Scientist: The target is a bacterial ACP phosphodiesterase, and the binder is a 93-residue minibinder.

Target sequence: MGRITRMVLYVKCCPRSDSRTDKLATALLETLGDYYEVLDITQENLLPLDRDTLIMREAFIEQSNYSYPIFDYAKQFAFADTIVIAAPYWDLSFPAALKSYIENIYVTGLVSKYNENGAPTGLCKAKKLYYVTTSGGPYNPKFSYEYIKTISTEYFGIDETELIYVDMLDIDGFDANKILEDKIKEIKERK

Starting binder: MFEKKTKEELIEELYEIEKGMNEFLEEVAEERFGEKEDDDDEEDREKRKRQGKRFKRVIKRRFREDNLRYLRRYLSEEEAKEVLEIVEELNRQ

Predicted structure:
């Protein structure tokens, strides 16, 4: 019997090298298992879908031909056992790179499909997805975590999502280092 | 962990992948941007021809980027670019 390969996918959308969001995500990843794979989407040069790439992707999907490297991101996402997405709280949401990544992985036949009634049916293997974020001011999950939760549970078939966050990190009177350290301690105690 | 692959194995593998992708790309381009029987307007014909050329250029660039990322699983960036250049030269024949 070989070792069971459990793959935790870390989708890293943390543009700053000293990212506080990355520190939280890394603490969480250390509790989730023996192995995780990092995909730093800020370094992947993924562009939003345009007219030409959409035409070509639709042609591959129509033939159910997913054998080319162009689908590697979608396959990686679909086959992960657990997913961690880390992105800072920007403009009430997340950085544009994460949206571009979502556009590139949202491939009918790999992450989602439609059933006989026209409703989405998820194809992703993961049972749980974590969304990790940090905010300088008060955090409102409405246009970040809630978007991720909705697309993950309703379209990708990931049964459970969890938000992990800290906020108030840039507000006078709050000790950012202590807030972050306390949250990291809380995360590590999950084991 | 990936099993190791040699440069020669990667060249052979990617040559076949790129050949298949280029053949399919030409099929798609012809289907979407090729001449139509009811194509009476010279301006529409020229626009579709320009769109087809842009389409193939954009997709070939994306294929190259995807192949480079695949090769980097096995090779350094410099080695991956070298292999990709060899594959591209072989497919120009």
């Amino acid at each position: 019997m070989g070792r069971i390969t459990r793959m935790v996918l870390y989708v890293k959308c943390c543009p700053r090298s000293d990212s506080r969001t990355d520190k939280l995500a890394t603490a969480l990843l250390e509790t989730l298992g023996d192995y995780y794979e990092v995909l730093d989407i800020t370094q992947e040069n993924l562009l939003p879908l345009d007219r030409d790439t959409l035409i070509m992707r639709e042609a591959f999907i129509e033939q159910s031909n997913y054998s080319y490297p162009i689908f590697d991101y979608a396959k990686q996402f679909a086959f992960a056992d657990t997913i961690v997405i880390a992105a800072p709280y920007w403009d009430l949401s997340f950085p544009a790179a994460l949206k571009s990544y979502i556009e590139n992985i949202y491939v009918t036949g790999l992450v989602s499909k439609y059933n006989e009634n026209g409703a989405p049916t998820g194809l992703c293997k993961a049972k749980k997805l974590y969304y990790v974020t940090t905010s300088g001011g008060p955090y409102n999950p409405k246009f970040s975590y809630e978007y991720i939760k909705t697309i993950s549970t309703e379209y990708f078939g990931i049964d459970e999502t969890e938000l992990i966050y800290v906020d108030m990190l840039d507000i006078d009177g709050f000790d950012a280092n202590k807030i972050l350290e306390d949250k990291i301690k809380e995360i590590k105690e999950r084991k | 962990m990936f099993e190791k692959k040699t440069k020669e194995e990667l060249i052979e593998e990617l040559y076949e992948i790129e050949k298949g992708m280029n053949e399919f790309l030409e099929e798609v381009a012809e289907e979407r941007f090729g001449e139509k029987e009811d194509d009476d307007d010279e301006e529409d014909r020229e626009k579709r021809k320009r769109q087809g050329k842009r389409f193939k250029r954009v997709i070939k660039r994306r294929f190259r980027e995807d192949n480079l990322r695949y090769l980097r699983r096995y090779l350094s960036e410099e080695e991956a670019k070298e292999v990709l250049e060899i594959v591209e030269e072989l497919n120009r024949q």

Where do they meet?

Colleague: Two binder helices lie against a largely helical patch of the target. Its Met56, Ala59 and Phe60 form a hydrophobic center, with Asp52 toward one side and Tyr68, Pro69 and Asp72 toward the other. Nothing here is measured: all structures and effects on binding are predictions from a model.

Scientist: The first swap in the binder is D44E, in the second helix, where Asp44 has no steady contact with the target. What happens?

Colleague: It is predicted to be neutral, so the starting design stays. Glutamate keeps the charge and makes no lasting contact either.

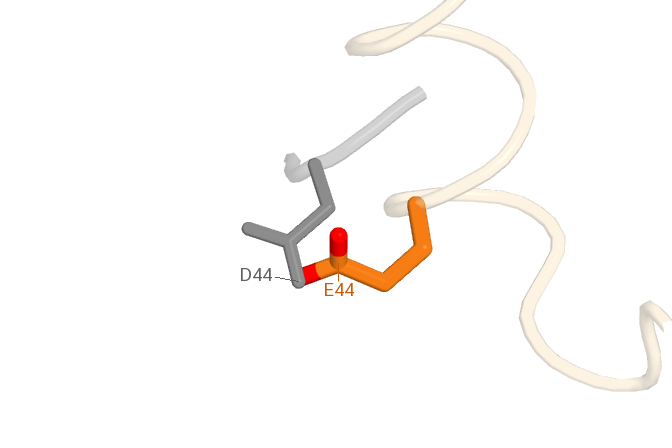
Binder swap D44E, with the old side chain gray and the new one orange; target residues, blue in these close-ups, are too distant to appear. Here and below, any dashes link polar atoms that lie close in one sampled model; some don't hold up in repeat predictions, and the text doesn't count them.

Scientist: What about F33Y with R62G? Phe33 grazes the target's Ile55, while Arg62 rests on its Ile70 and hydrogen-bonds to its Asn104.

Colleague: The pair is strongly disfavored by the calculation, which finds no reliable bound arrangement. Glycine removes a contacting side chain and tends to loosen helices, making it a plausible cause, but this step cannot separate the swaps.

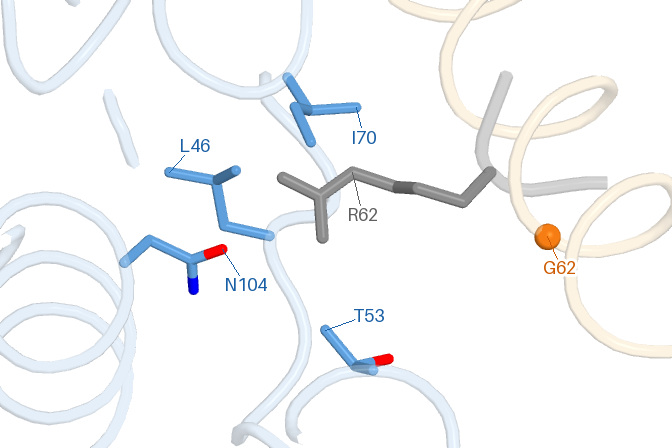
R62G, with the target's Leu46, Thr53, Ile70 and Asn104.

Scientist: Arg32, in the first helix, lies against the target's Ile55. How does R32L fare?

Colleague: It is predicted to be harmful. Leucine only brushes Ile55, and the binder's Arg62 loses its contact with the target's Ile70. Although hydrophobic, leucine may simply be too short here.

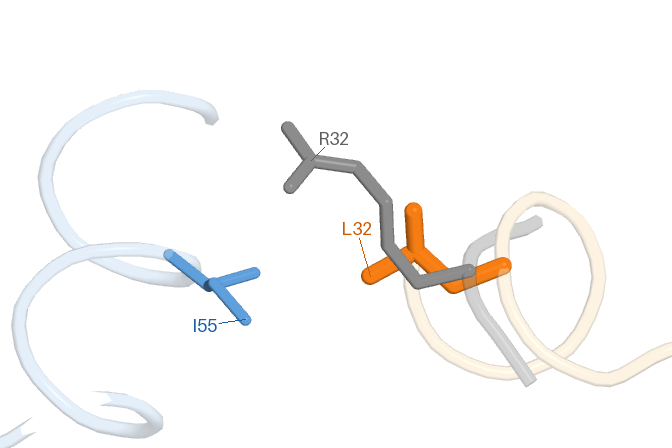
R32L, with the target's Ile55.

Scientist: Take V28L with R69F. Val28 touches the target's Met56 and Ala59. Arg69 forms a salt bridge with the target's Asp72, and both hydrogen-bonds to and leans on its Tyr73.

Colleague: The calculation disfavors them. Leu28 keeps valine's partners, but Phe69 turns to the target's Glu44 and Asn45. A ring can replace neither the salt bridge nor the hydrogen bond, which may explain the loss, though Leu28 could contribute.

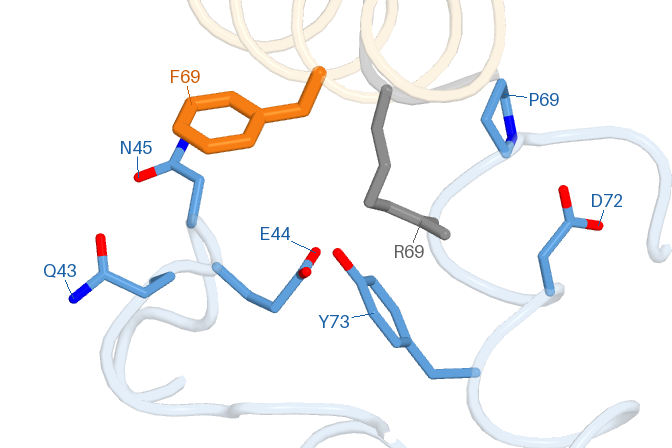
R69F, with the target's Gln43, Glu44, Asn45, Pro69, Asp72 and Tyr73.

Scientist: And I59D? Ile59, in the second helix, sits against the target's Asp52, Thr53 and Met56.

Colleague: That is predicted to be highly deleterious, and no dependable complex emerges. Aspartate probably removes hydrophobic packing on Met56 while placing a negative charge beside the already negative Asp52.

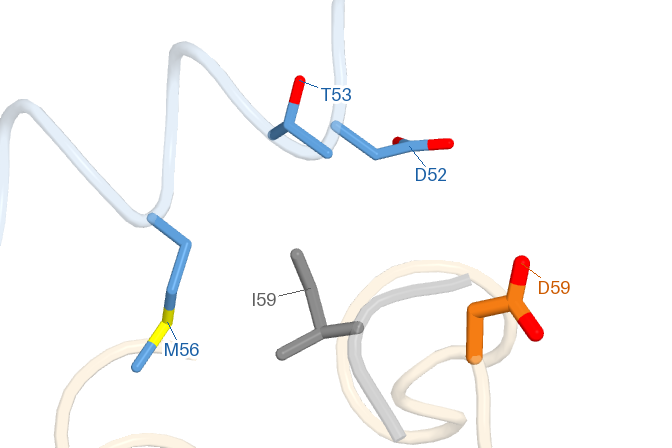
I59D laid onto the earlier design's pose, with the target's Asp52, Thr53 and Met56.

Scientist: What of F24L with Y70R? Phe24 covers the target's Met56, Ala59, Phe60 and Gln63, and Tyr70 hardly reaches its Asp72.

Colleague: They are strongly favored by the calculation, and this becomes the best design so far. Leu24 still covers Met56, Ala59 and Phe60. Arg70 forms a salt bridge with the target's Asp72, hydrogen-bonds to its Ser67 backbone and rests on its Pro69, despite the like charge of its Lys75 nearby. The binder's Arg32 also gains a salt bridge to the target's Asp52, near its positive Arg51. Better fit at the center and new polar contacts could both matter.

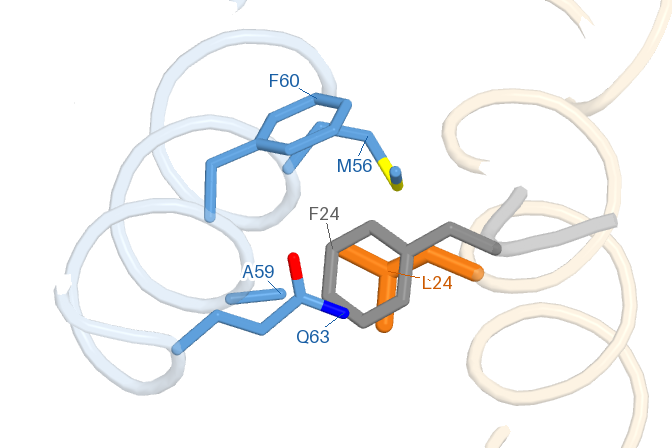
F24L, with the target's Met56, Ala59, Phe60 and Gln63.

Scientist: In that design, Val58 has no steady partner on the target. What does V58K do?

Colleague: It is predicted to be beneficial and is carried forward. Lys58 forms salt bridges with the target's Asp50 and Asp52 and lies along the latter. A long, positive side chain apparently reaches acidic groups that valine cannot use.

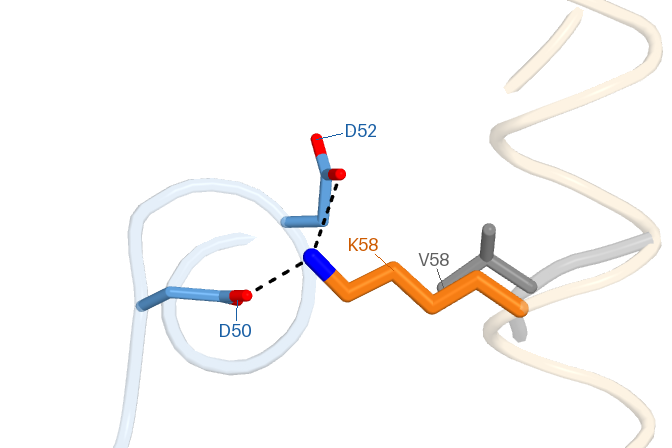
V58K, with the target's Asp50 and Asp52.

Scientist: How about E42G, in the second helix? Glu42 makes no lasting contact with the target.

Colleague: The swap is predicted to be harmless, but offers no advantage and is not kept. Glycine makes no steady contact either, so it seems tolerated away from the interface.

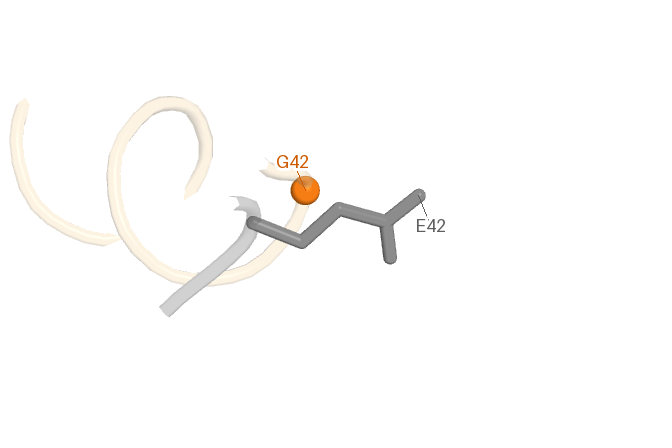
E42G, with no target residue near enough to draw.

Scientist: Consider M21F, L24W and R62Y together. Met21 touches the target's Phe60 and Tyr68, Leu24 covers its Met56, Ala59 and Phe60, and Arg62 hydrogen-bonds to its Asn104.

Colleague: The set is predicted to be very harmful, and the binder cannot be placed with confidence. The larger rings may crowd a closely fitted surface, but no individual swap can be blamed.

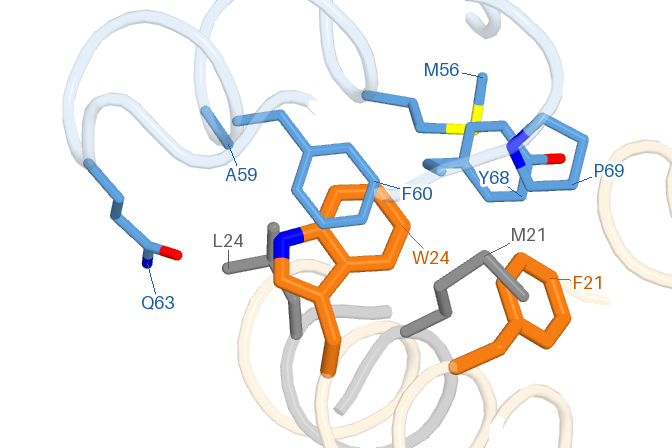
L24W and M21F, with the target's Met56, Ala59, Phe60, Gln63, Tyr68 and Pro69.

Scientist: And L24F, I59M and R62E? Leu24 and Arg62 have those same partners, and Ile59 contacts the target's Asp52, Thr53 and Met56.

Colleague: The calculation strongly disfavors this combination. Phe24 picks up the target's Gln63 but loses its Met56, while Met59 keeps isoleucine's partners. Glu62 hydrogen-bonds to the target's Thr53 but lies close to its Asp50. Charge repulsion and altered central packing are both plausible causes.

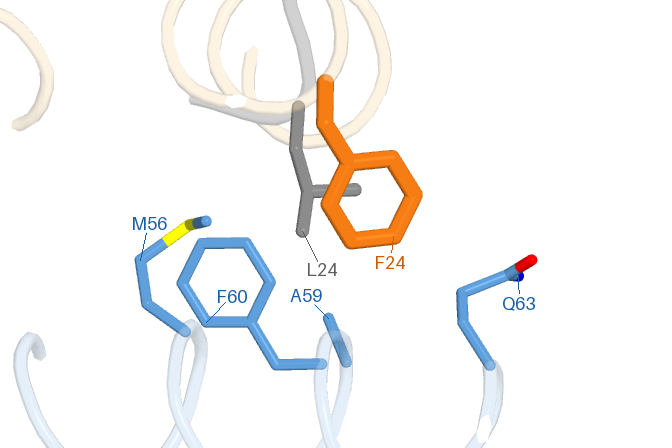
L24F, with the target's Met56, Ala59, Phe60 and Gln63.

Scientist: What about R69L alone? Arg69 now forms its salt bridge with the target's Glu44, and still hydrogen-bonds to and leans on its Tyr73.

Colleague: It is predicted to be deleterious. Leucine retains the packing on Tyr73 but neither polar interaction. Together with the earlier phenylalanine variant, this suggests that the position needs more than hydrophobic bulk.

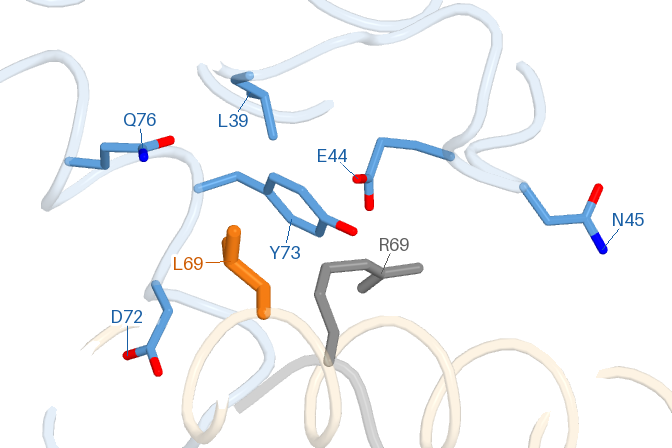
R69L, with the target's Leu39, Glu44, Asn45, Asp72, Tyr73 and Gln76.

Scientist: And I59M by itself, where isoleucine meets the target's Asp52, Thr53 and Met56?

Colleague: That is predicted to be neutral, so Ile59 stays. Methionine touches the same residues, suggesting that hydrophobic character matters more than exact shape. It also points to L24F or R62E as the likelier problem in the earlier combination.

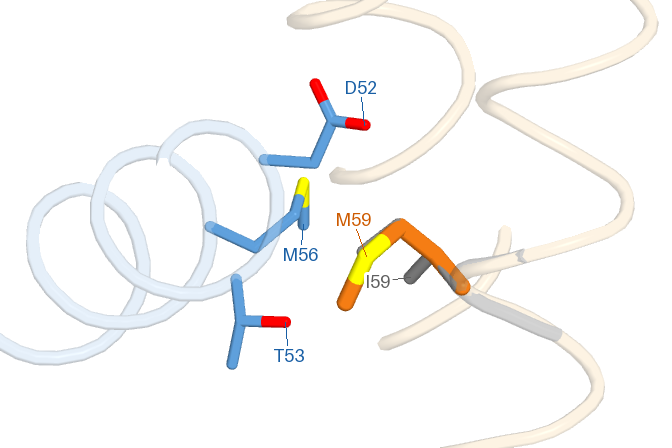
I59M, with the target's Asp52, Thr53 and Met56.

Scientist: Suppose I59M comes with F33Y and R62K. Ile59 has the partners just named, Phe33 has no steady ones, and Arg62 hydrogen-bonds to the target's Asn104.

Colleague: The calculation neither favors nor disfavors them, and none is kept. Tyr33 grazes the target's Asp52, Met59 preserves the packing, and Lys62 rests on the target's Thr53 and Ile70. The Asn104 bond thus looks dispensable. Since Tyr33 is tolerated here, glycine becomes the stronger suspect in the pairing of F33Y with R62G.

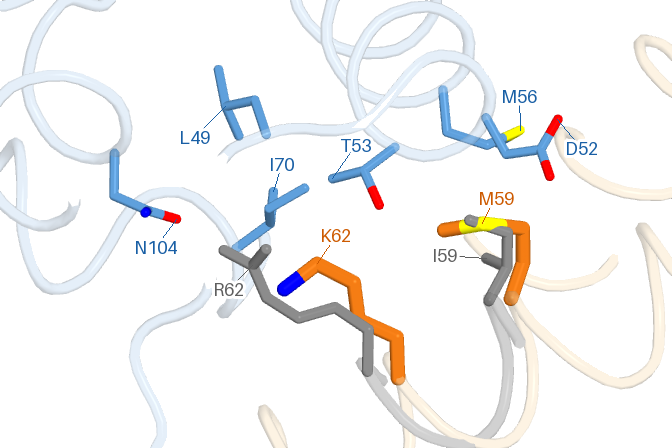
I59M and R62K, with the target's Leu49, Asp52, Thr53, Met56, Ile70 and Asn104.

Scientist: What about F2V, M21Q and R62K? Phe2, in a loop, has no steady target contact. Met21 lies on the target's Phe60 and Tyr68, and Arg62 bonds to its Asn104.

Colleague: Together they are predicted to be helpful, giving a new best design so far. Val2 has no steady partner, Gln21 keeps methionine's, and Lys62 touches the target's Thr53. The binder's Glu65 gains a hydrogen bond to the target's Asn45, while some packing elsewhere is lost. These contacts do not clearly explain the gain, and no single swap can take credit.

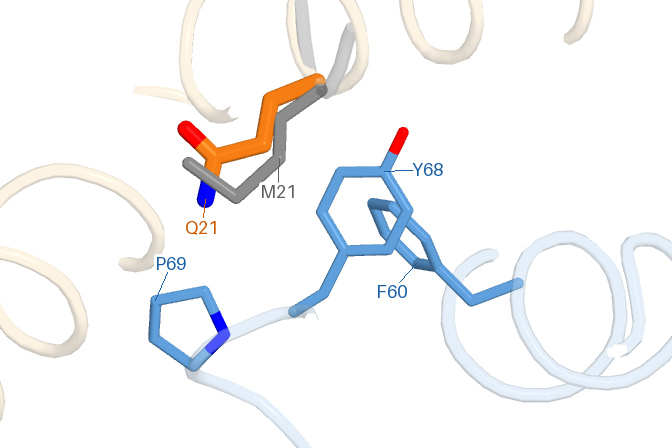
M21Q, with the target's Phe60, Tyr68 and Pro69.

Scientist: Take M1H, R32L and F55L. Met1, in a loop, lacks steady contacts. Arg32 pairs with the target's Asp52 and rests on its Ile55, near its Arg51. Phe55 lies against the target's Asp52 and Met56.

Colleague: They are heavily disfavored by the calculation, with no trustworthy placement of the binder. R32L was already predicted to be harmful alone, and shrinking Phe55 may remove further packing on that side.

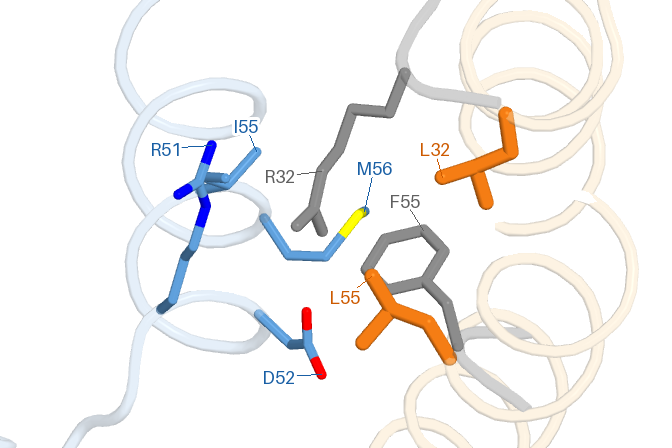
F55L and R32L laid onto the earlier design's pose, with the target's Arg51, Asp52, Ile55 and Met56.

Scientist: How about R32Y with D66E? Arg32 has those same neighbors, and Asp66 touches the target's Pro69.

Colleague: The pair is predicted to be harmless, without improving anything, so it is set aside. Tyr32 keeps the target's Ile55, losing both the salt bridge and the nearby like charge. Glu66 reaches the target's Pro69 and Ile70. Reaching Ile55 may matter more than charge at binder position 32, although Glu66 could be compensating.

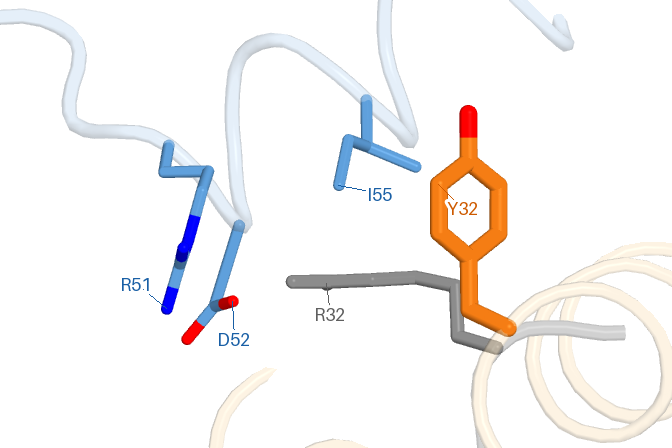
R32Y, with the target's Arg51, Asp52 and Ile55.

Scientist: And E12A, E65L and L75G? Glu12, in the first helix, and Leu75, in a loop, have no steady target contacts. Glu65 hydrogen-bonds to the target's Asn45.

Colleague: These are predicted to be neutral and are not kept. Ala12 and Gly75 make no lasting contact, and Leu65 lies against Asn45 instead of bonding to it, so that hydrogen bond seems optional.

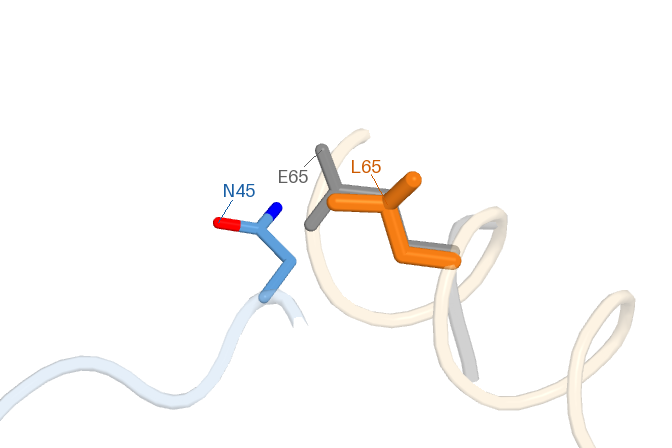
E65L, with the target's Asn45.

Scientist: Which design comes out best overall?

Colleague: The one carrying F2V, M21Q, F24L, V58K, R62K and Y70R. The calculation favors it strongly over the start and models its interface with confidence.

Final binder: MVEKKTKEELIEELYEIEKGQNELLEEVAEERFGEKEDDDDEEDREKRKRQGKRFKRKIKRKFREDNLRRLRRYLSEEEAKEVLEIVEELNRQ

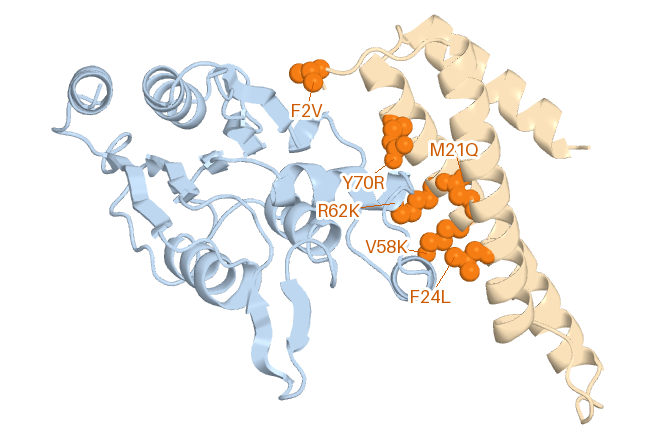
The whole final complex, with the target pale blue, the binder pale orange and side chains that differ from the start as orange spheres.

Scientist: So what does this target want from a binder?

Colleague: The predictions favor hydrophobic cover over the target's Met56 and Phe60. The binder supplies it with leucine at 24 and isoleucine or methionine at 59, supported by Val28, Phe55 and Phe63. Its Ile17 and Gln21 lie against the target's Tyr68.

Around that center, they favor long, positive binder side chains facing the target's acids: Lys58 for Asp50 and Asp52, Arg69 for Glu44 and neighboring Tyr73, and Arg70 for Asp72. Binder position 62 accepts lysine or arginine, and 32 seems to need enough length to reach the target's Ile55.

They argue against aspartate at binder position 59 and leucine at 32 or 69. Less certainly, because these swaps come only in combinations, they also argue against larger rings at 21 and 24, phenylalanine at 69, leucine at 55, and glycine, tyrosine or glutamate at 62.